Side-chain replacements in a minibinder against a secretion activator protein

Target sequence: MVLRHEGGYVNNPNDSGGATNRGIAWNTWVAYAKQDLGIDPTLDNLKKLTDEQAEIIYRKRYWQPKGFCRIESDRLGLMIYDWSITSGGAIKKIQQLLVNEFNQNLNIDGKMGEETALIINSLSEQDKLLTRITEIRKEYYTNLAIKKDGTHTKNYVFLKGWLNRVDDCLTVKIDED

Starting binder sequence: MSDALWKFIMGLAMARIILEKIYKELSDDDDDDDLTLILLFALQNKAWKDGLKRFNKYLEKEKQ

Here is the predicted structure of the unmutated complex.
Amino acid sequence: MVLRHEGGYVNNPNDSGGATNRGIAWNTWVAYAKQDLGIDPTLDNLKKLTDEQAEIIYRKRYWQPKGFCRIESDRLGLMIYDWSITSGGAIKKIQQLLVNEFNQNLNIDGKMGEETALIINSLSEQDKLLTRITEIRKEYYTNLAIKKDGTHTKNYVFLKGWLNRVDDCLTVKIDED
Amino acid sequence: MSDALWKFIMGLAMARIILEKIYKELSDDDDDDDLTLILLFALQNKAWKDGLKRFNKYLEKEKQ
């Protein structure tokens, strides 16, 4: 049912407070449509929400408060963020890496906040950090796909695609110089 | 992060939010995590491809 709507619109017909489109939930819509877009927060206007409009709300309300946007290196930011989307433990593993191998002192809370982002920006060895994050991310996928005894899990069929994704984060052209 | 990279990354984040809501509606009594992983990576891959197209178009526009 919900997948028939363009761009991920979701509506629970028994609860108008459950309507969403493009990741913008009804409560978010009511709170920010006027402020961020200059649009009355009606259901009809939520149904018409474009990717560009959703981007504005999401950037202001969900992205800019987070530490990810504070990471100055686009390459590091991309690698870290891409991993964190599908892996709930990614940030904690990166924080552990910063403490254990880069001599940093920070709270290992699994949340990319301003503290962690500023520490990443302060490192003189950011190429080394990128290399180590790349290695631990690949190890994470390999451990999902291959057991310690060398046998394959159900996830093995995805391993090549997962490893290719990590390489894509390293190689995709993102410089705007 | 650059504005161009944000447009790429935001698509990935929105795809995750949409999938998470859809998954909760479909799998509330399902113990099979394999379906969850399949759906998450499939949406992440689609969002990456779509985001990369938008990002490349934005970069070409900036060169004009």

The target was a secretion activator protein, possibly a single domain of it, and the site was largely helical. Helix 1 of the 64-residue binder lay against the target's Glu55, Tyr58, Trp63, Leu78 and Tyr81, while helix 2 ran past the target's Phe158, Trp162 and Arg165.

All structures and outcomes here were computed, and none was confirmed by experiment. Each candidate carried replacements in the binder and was compared with the parent sequence, the best design up to that point.

The first candidate, Phe8Tyr with Lys21Ala, was predicted to weaken binding. Phe8 had rested against the target's Leu78 and Val172, whereas Lys21 had no lasting partner. The new complex could not be placed reliably. A hydroxyl may be costly between those greasy side chains, but neither replacement was tested alone.

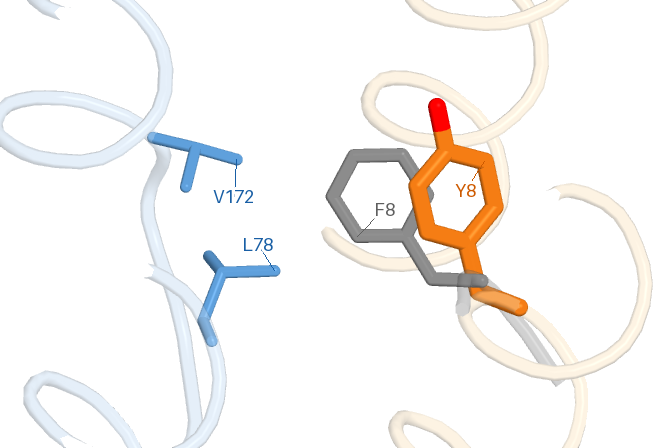
Phe8Tyr beside the target's Leu78 and Val172, with the old side chain in gray, the new one in orange and target residues in blue. Here and below, any dashes link polar atoms that lie close in one sampled model; the text follows the consensus of the predictions, so the two can differ.

Ile18Leu left computed binding about the same. Neither isomer made steady contact from this helix 1 position. Elsewhere, the binder's Phe41 lost touch with the target's Thr86 and Tyr141, at no evident cost. The parent was kept.

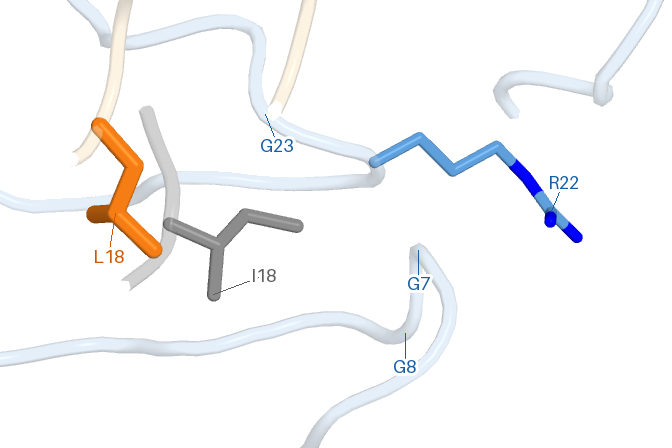
Ile18Leu near the target's Gly7, Gly8, Arg22 and Gly23.

With Met10Ile, Ile22Met and Trp48Met together, computed binding went down. Met10 had leaned on the target's Glu55, and Ile22 had no regular partner. Trp48, on helix 2, had covered the target's Leu78, Asp82, Arg165, Asp168, Cys169 and Val172. Losing that broad ring is a plausible cause, though the new arrangement was uncertain and the three effects could not be separated.

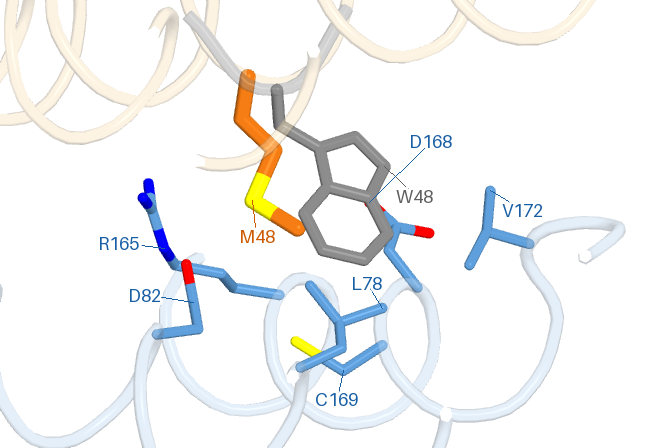
Trp48Met among the target's Leu78, Asp82, Arg165, Asp168, Cys169 and Val172.

Leu5Lys was expected to hurt binding. Near the start of helix 1, leucine had touched the target's Asp74 and Ile174, and lysine gave no dependable binding mode. Although a nearby aspartate might seem to invite a positive charge, the position was probably too enclosed for a long, charged side chain.

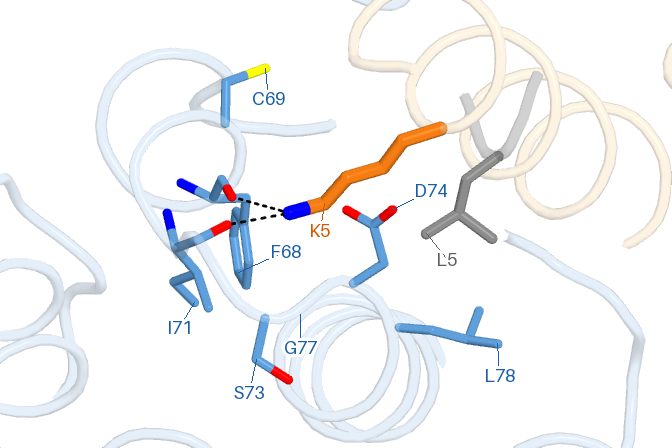
Leu5Lys near the target's Asp74, Gly77 and Leu78.

Pairing Ala4Lys with Ile9Ser was predicted to weaken binding. Ala4 had made no steady contact, while Ile9 had pressed against the target's Trp63. The complex became uncertain. Serine is small and polar, and would be expected to leave that indole ring less well covered.

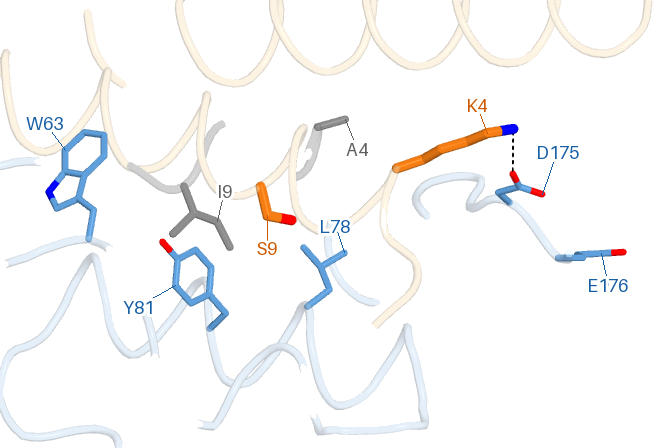
Ile9Ser and Ala4Lys with the target's Trp63, Leu78, Tyr81, Asp175 and Glu176.

Ala4Lys alone was predicted to strengthen binding, and this candidate became the parent sequence. Where alanine had no partner, lysine grazed the target's Ile174, Asp175 and Glu176. Attraction to this acidic tail may account for the gain, since opposite charges interact even without close contact. The result also pointed to Ile9Ser as the damaging half of the preceding pair.

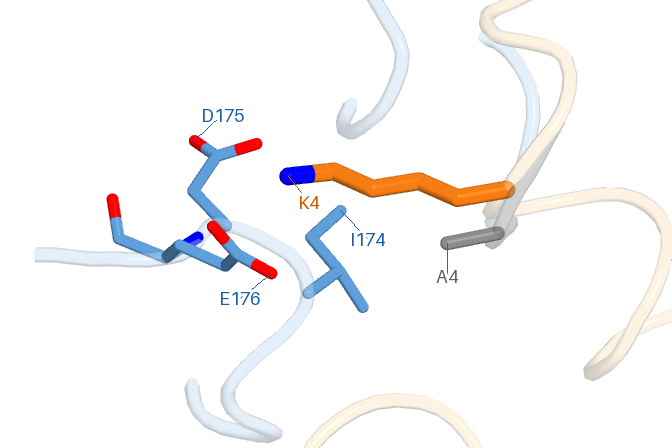
Ala4Lys beside the target's Ile174, Asp175 and Glu176.

Leu12Arg sent computed binding down sharply. Leucine had nestled between the target's Tyr81 and Ile85, and with arginine the binder found no reliable position. Putting a bulky, charged group into this hydrophobic contact probably meant stripping away its water with little in return.

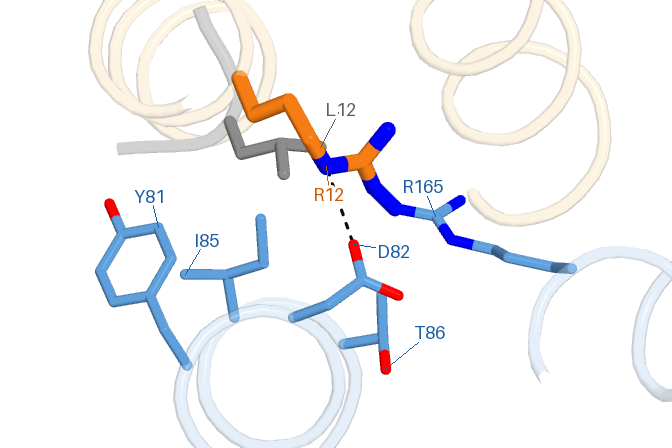
Leu12Arg near the target's Tyr81, Asp82 and Ile85.

The combination of Lys7Arg, Ile9Val and Asn45Leu was expected to hurt greatly. All three original residues had partners on the target: Lys7 formed a salt bridge with Glu55, Ile9 touched Trp63, and Asn45 hydrogen-bonded to Arg165. No trustworthy structure emerged to separate their effects, although valine, like serine earlier, removed hydrophobic bulk from position 9.

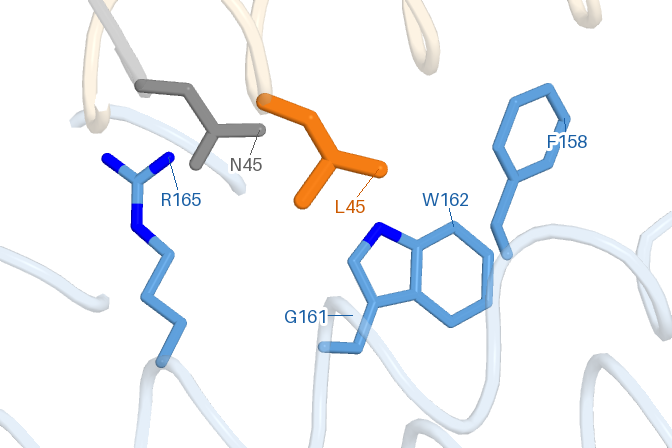
Asn45Leu among the target's Phe158, Gly161, Trp162 and Arg165.

Ile22Gln made little difference to predicted binding, and the parent stayed. Neither side chain engaged the target consistently, which may explain why a polar group was tolerated here. The binder's Phe8 lost a contact with the target's Ile174 without apparent harm.

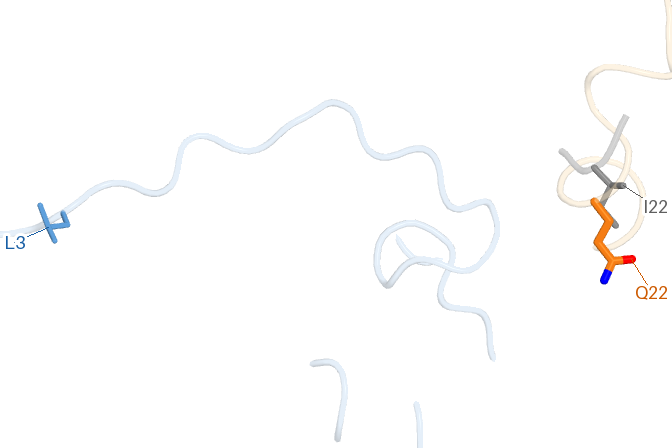
Ile22Gln near the target's Leu3.

Computed binding fell steeply with Phe8Met, Ile17Val and Arg54Ala. In the parent, Phe8 met the target's Leu78, Val172 and Ile174, Ile17 met its Tyr58 and Tyr62, and Arg54 had no steady partner. The candidate's placement was unreliable. Trimming two hydrophobic contacts on helix 1 at once may have been too much, but no single replacement could be blamed.

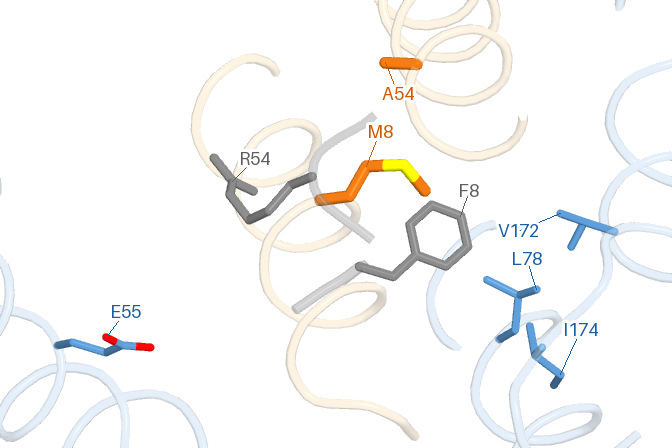
Phe8Met and Arg54Ala with the target's Glu55, Leu78, Val172 and Ile174.

Trp6Tyr with Leu43Tyr was predicted to weaken binding severely, leaving no well-defined complex. Trp6 had spanned the target's Tyr58, Arg59 and Trp63, whereas Leu43 had no lasting contact. Tyrosine's smaller ring may not cover the same surface, although a contribution from position 43 could not be excluded.

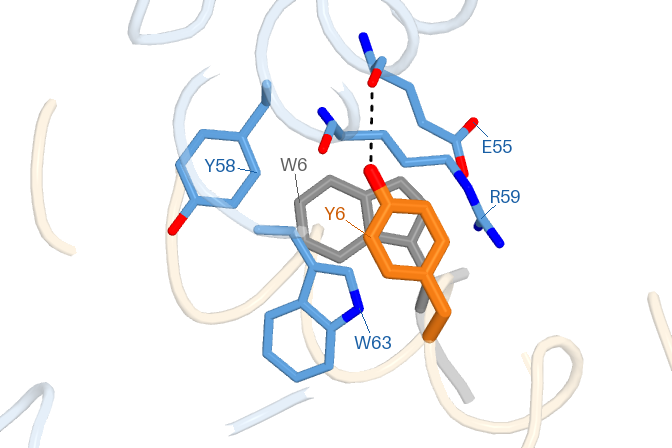
Trp6Tyr among the target's Glu55, Tyr58, Arg59 and Trp63.

Ala13Met, Ile38Met and Trp48Phe together raised computed binding greatly and gave a new parent sequence. Ala13 had only brushed the target's Tyr81, but methionine reached its Tyr58, Tyr62 and Trp63. Residue 38 exchanged the target's Phe158 for Tyr140, Leu144 and Trp162. Phe48 kept four of tryptophan's partners, giving up the target's Leu78 and Val172.

The binder also shifted, bringing its Leu39 against the target's Phe158 and its Lys49 and Leu52 to the target's Asp168, while its Leu5 and Phe8 lost contacts near the target's tail. Flexible methionine fits well among aromatic rings, making better filling an attractive explanation, but the credit belonged to the three replacements jointly.

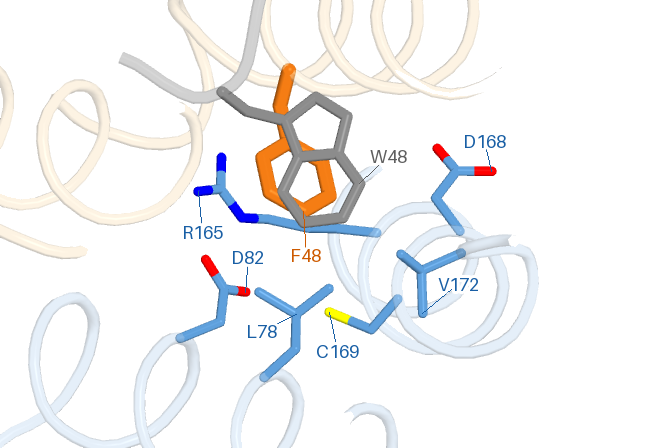
Trp48Phe among the target's Leu78, Asp82, Arg165, Asp168, Cys169 and Val172.

Phe8His with Phe41Tyr was expected to hurt considerably. Phe8 had lain against the target's Leu78, and Phe41 against its Ile85 and Thr86. Both replacements made a ring more polar, and the resulting complex was too uncertain to interpret. Histidine may suit a leucine neighbour poorly, though its effect was not isolated.

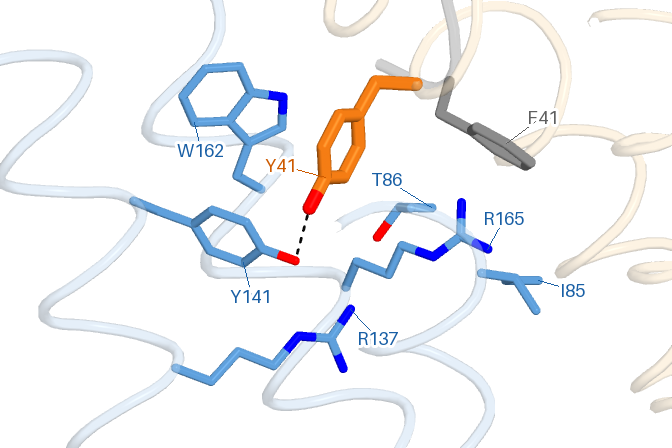
Phe41Tyr near the target's Ile85, Thr86, Tyr141 and Trp162.

Phe41Arg with Asn45Leu was predicted to strengthen binding, and both were carried forward. Residue 41 left the target's Ile85 and Thr86 to hydrogen-bond with its Asn155 and lie along its Phe158. Residue 45 traded hydrogen bonds to the target's Gly161 backbone and Arg165 for nonpolar contact with Phe158, Gly161 and Trp162, an aromatic patch that should suit leucine.

The binder moved again, its Asp34 gaining a salt bridge to the target's Lys154 and its Met1 losing backbone hydrogen bonds. Asn45Leu had earlier been part of a much weaker prediction, with other companions and another parent, a reminder that a group's outcome need not apply to each member.

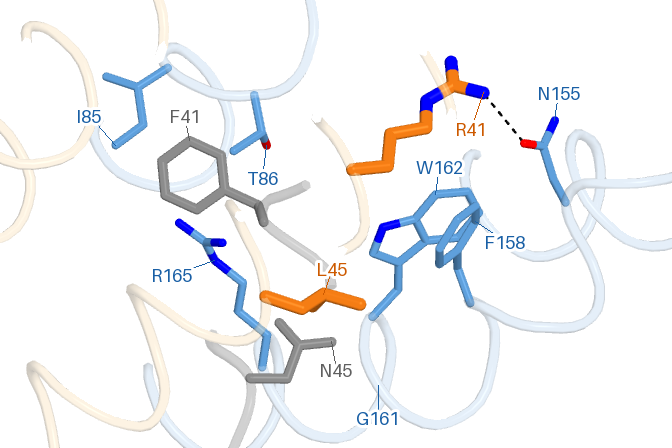
Asn45Leu and Phe41Arg with the target's Asn155, Phe158, Gly161, Trp162 and Arg165.

Computed binding went up with Leu5Ala and Asp28Lys, which joined the parent sequence. Alanine retained leucine's contacts with the target's Asp74 and Ile174 but not Leu78, and residue 28 had no steady partner in either form. The binder's Ser2 gained a hydrogen bond to the target's Ile174 backbone and contact with its Glu176. A small residue 5 may let the helix sit closer, consistent with the predicted cost of lysine there, although the charge reversal at position 28 could also have contributed.

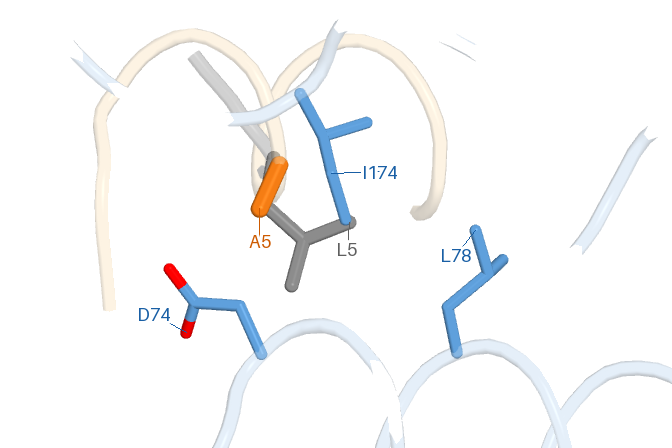
Leu5Ala beside the target's Asp74, Leu78 and Ile174.

Phe8Leu with Leu45Phe was predicted to weaken binding greatly. Leu8 still met the target's Leu78 and Val172, and Phe45 kept its hold on the target's Phe158, Gly161 and Trp162 but lost Arg165. The binder's Ser2 lost its new contacts, and its Leu12 parted from the target's Tyr81. These modest changes did not fully explain so large a drop.

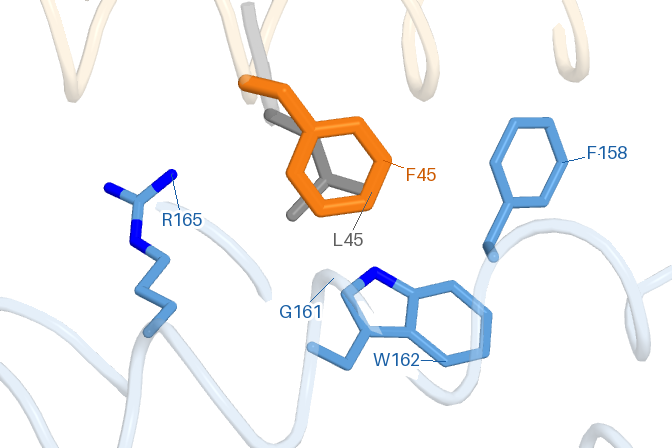
Leu45Phe among the target's Phe158, Gly161, Trp162 and Arg165.

Ala42Thr with Leu59Ile had no clear effect on computed binding and was not retained. Before and after, these helix 2 positions only skimmed the target's Phe158 and Lys173, respectively. The salt bridge from the binder's Lys7 to the target's Glu55 disappeared, suggesting that it was not essential.

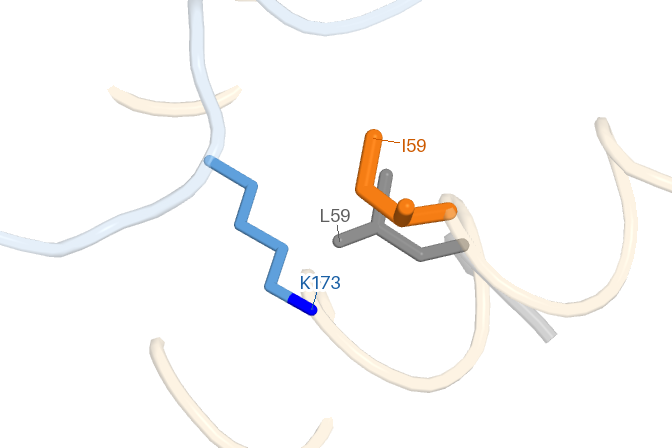
Leu59Ile near the target's Lys173.

Lys46Glu with Arg54Gln was expected neither to help nor to hurt, so the parent stood. Residue 46 stayed without a steady partner, and residue 54 merely swapped a glancing contact with the target's His5 for one with its Met1. Charge seemed to matter little at these peripheral positions.

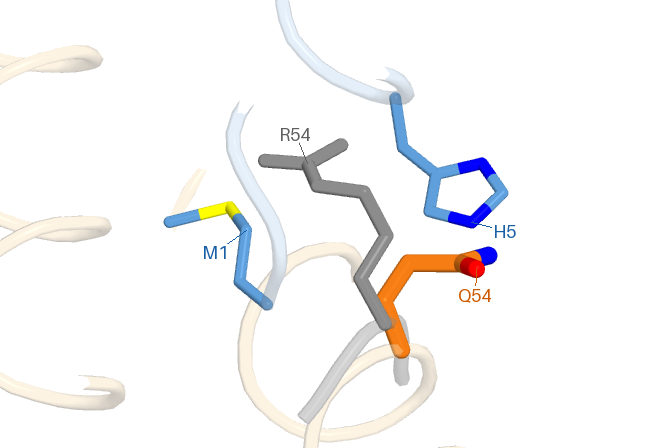
Arg54Gln near the target's Met1 and His5.

The best design overall carried Ala4Lys, Leu5Ala, Ala13Met, Asp28Lys, Ile38Met, Phe41Arg, Asn45Leu and Trp48Phe. It was predicted to bind far more strongly than the starting binder, with a confidently modelled interface.

Best binder sequence: MSDKAWKFIMGLMMARIILEKIYKELSKDDDDDDLTLMLLRALQLKAFKDGLKRFNKYLEKEKQ

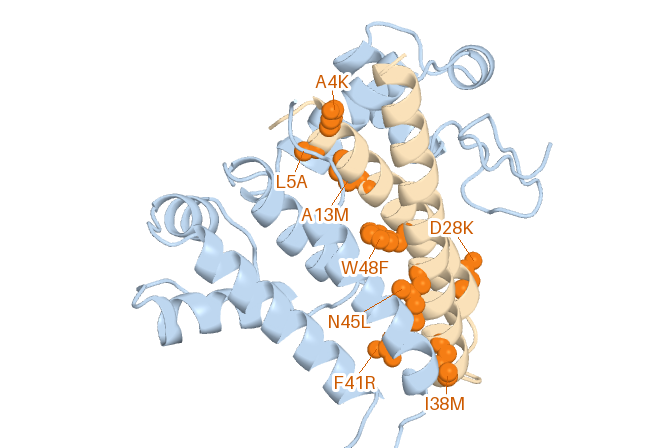
The whole final complex, with the target in pale blue, the binder in pale orange and side chains that differ from the start as orange spheres.

On helix 1, the predictions favored hydrophobic coverage of the target's Tyr58, Tyr62, Trp63 and Tyr81, supplied by the binder's Trp6, Ile9, Leu12, Met13 and Ile17. They also favored keeping Phe8 against the target's Leu78 and Val172, since every candidate that replaced it fared worse, though always with other changes. Near the target's tail, they favored a small residue at position 5 and lysine at position 4, which ended in a salt bridge with the target's Asp177.

On helix 2, they favored Met38, Arg41 and Leu45 around the target's Phe158, with the arginine hydrogen-bonding to the target's Asn155, and Phe48 over the target's Arg165, Asp168 and Cys169. These preferences came from grouped replacements and are best read as combinations. Binder positions 18, 22, 42, 46, 54 and 59 tolerated change without predicted gain. The clearest things to avoid, according to the predictions, were a long, positively charged side chain at position 5 or 12 and a small polar one at position 9.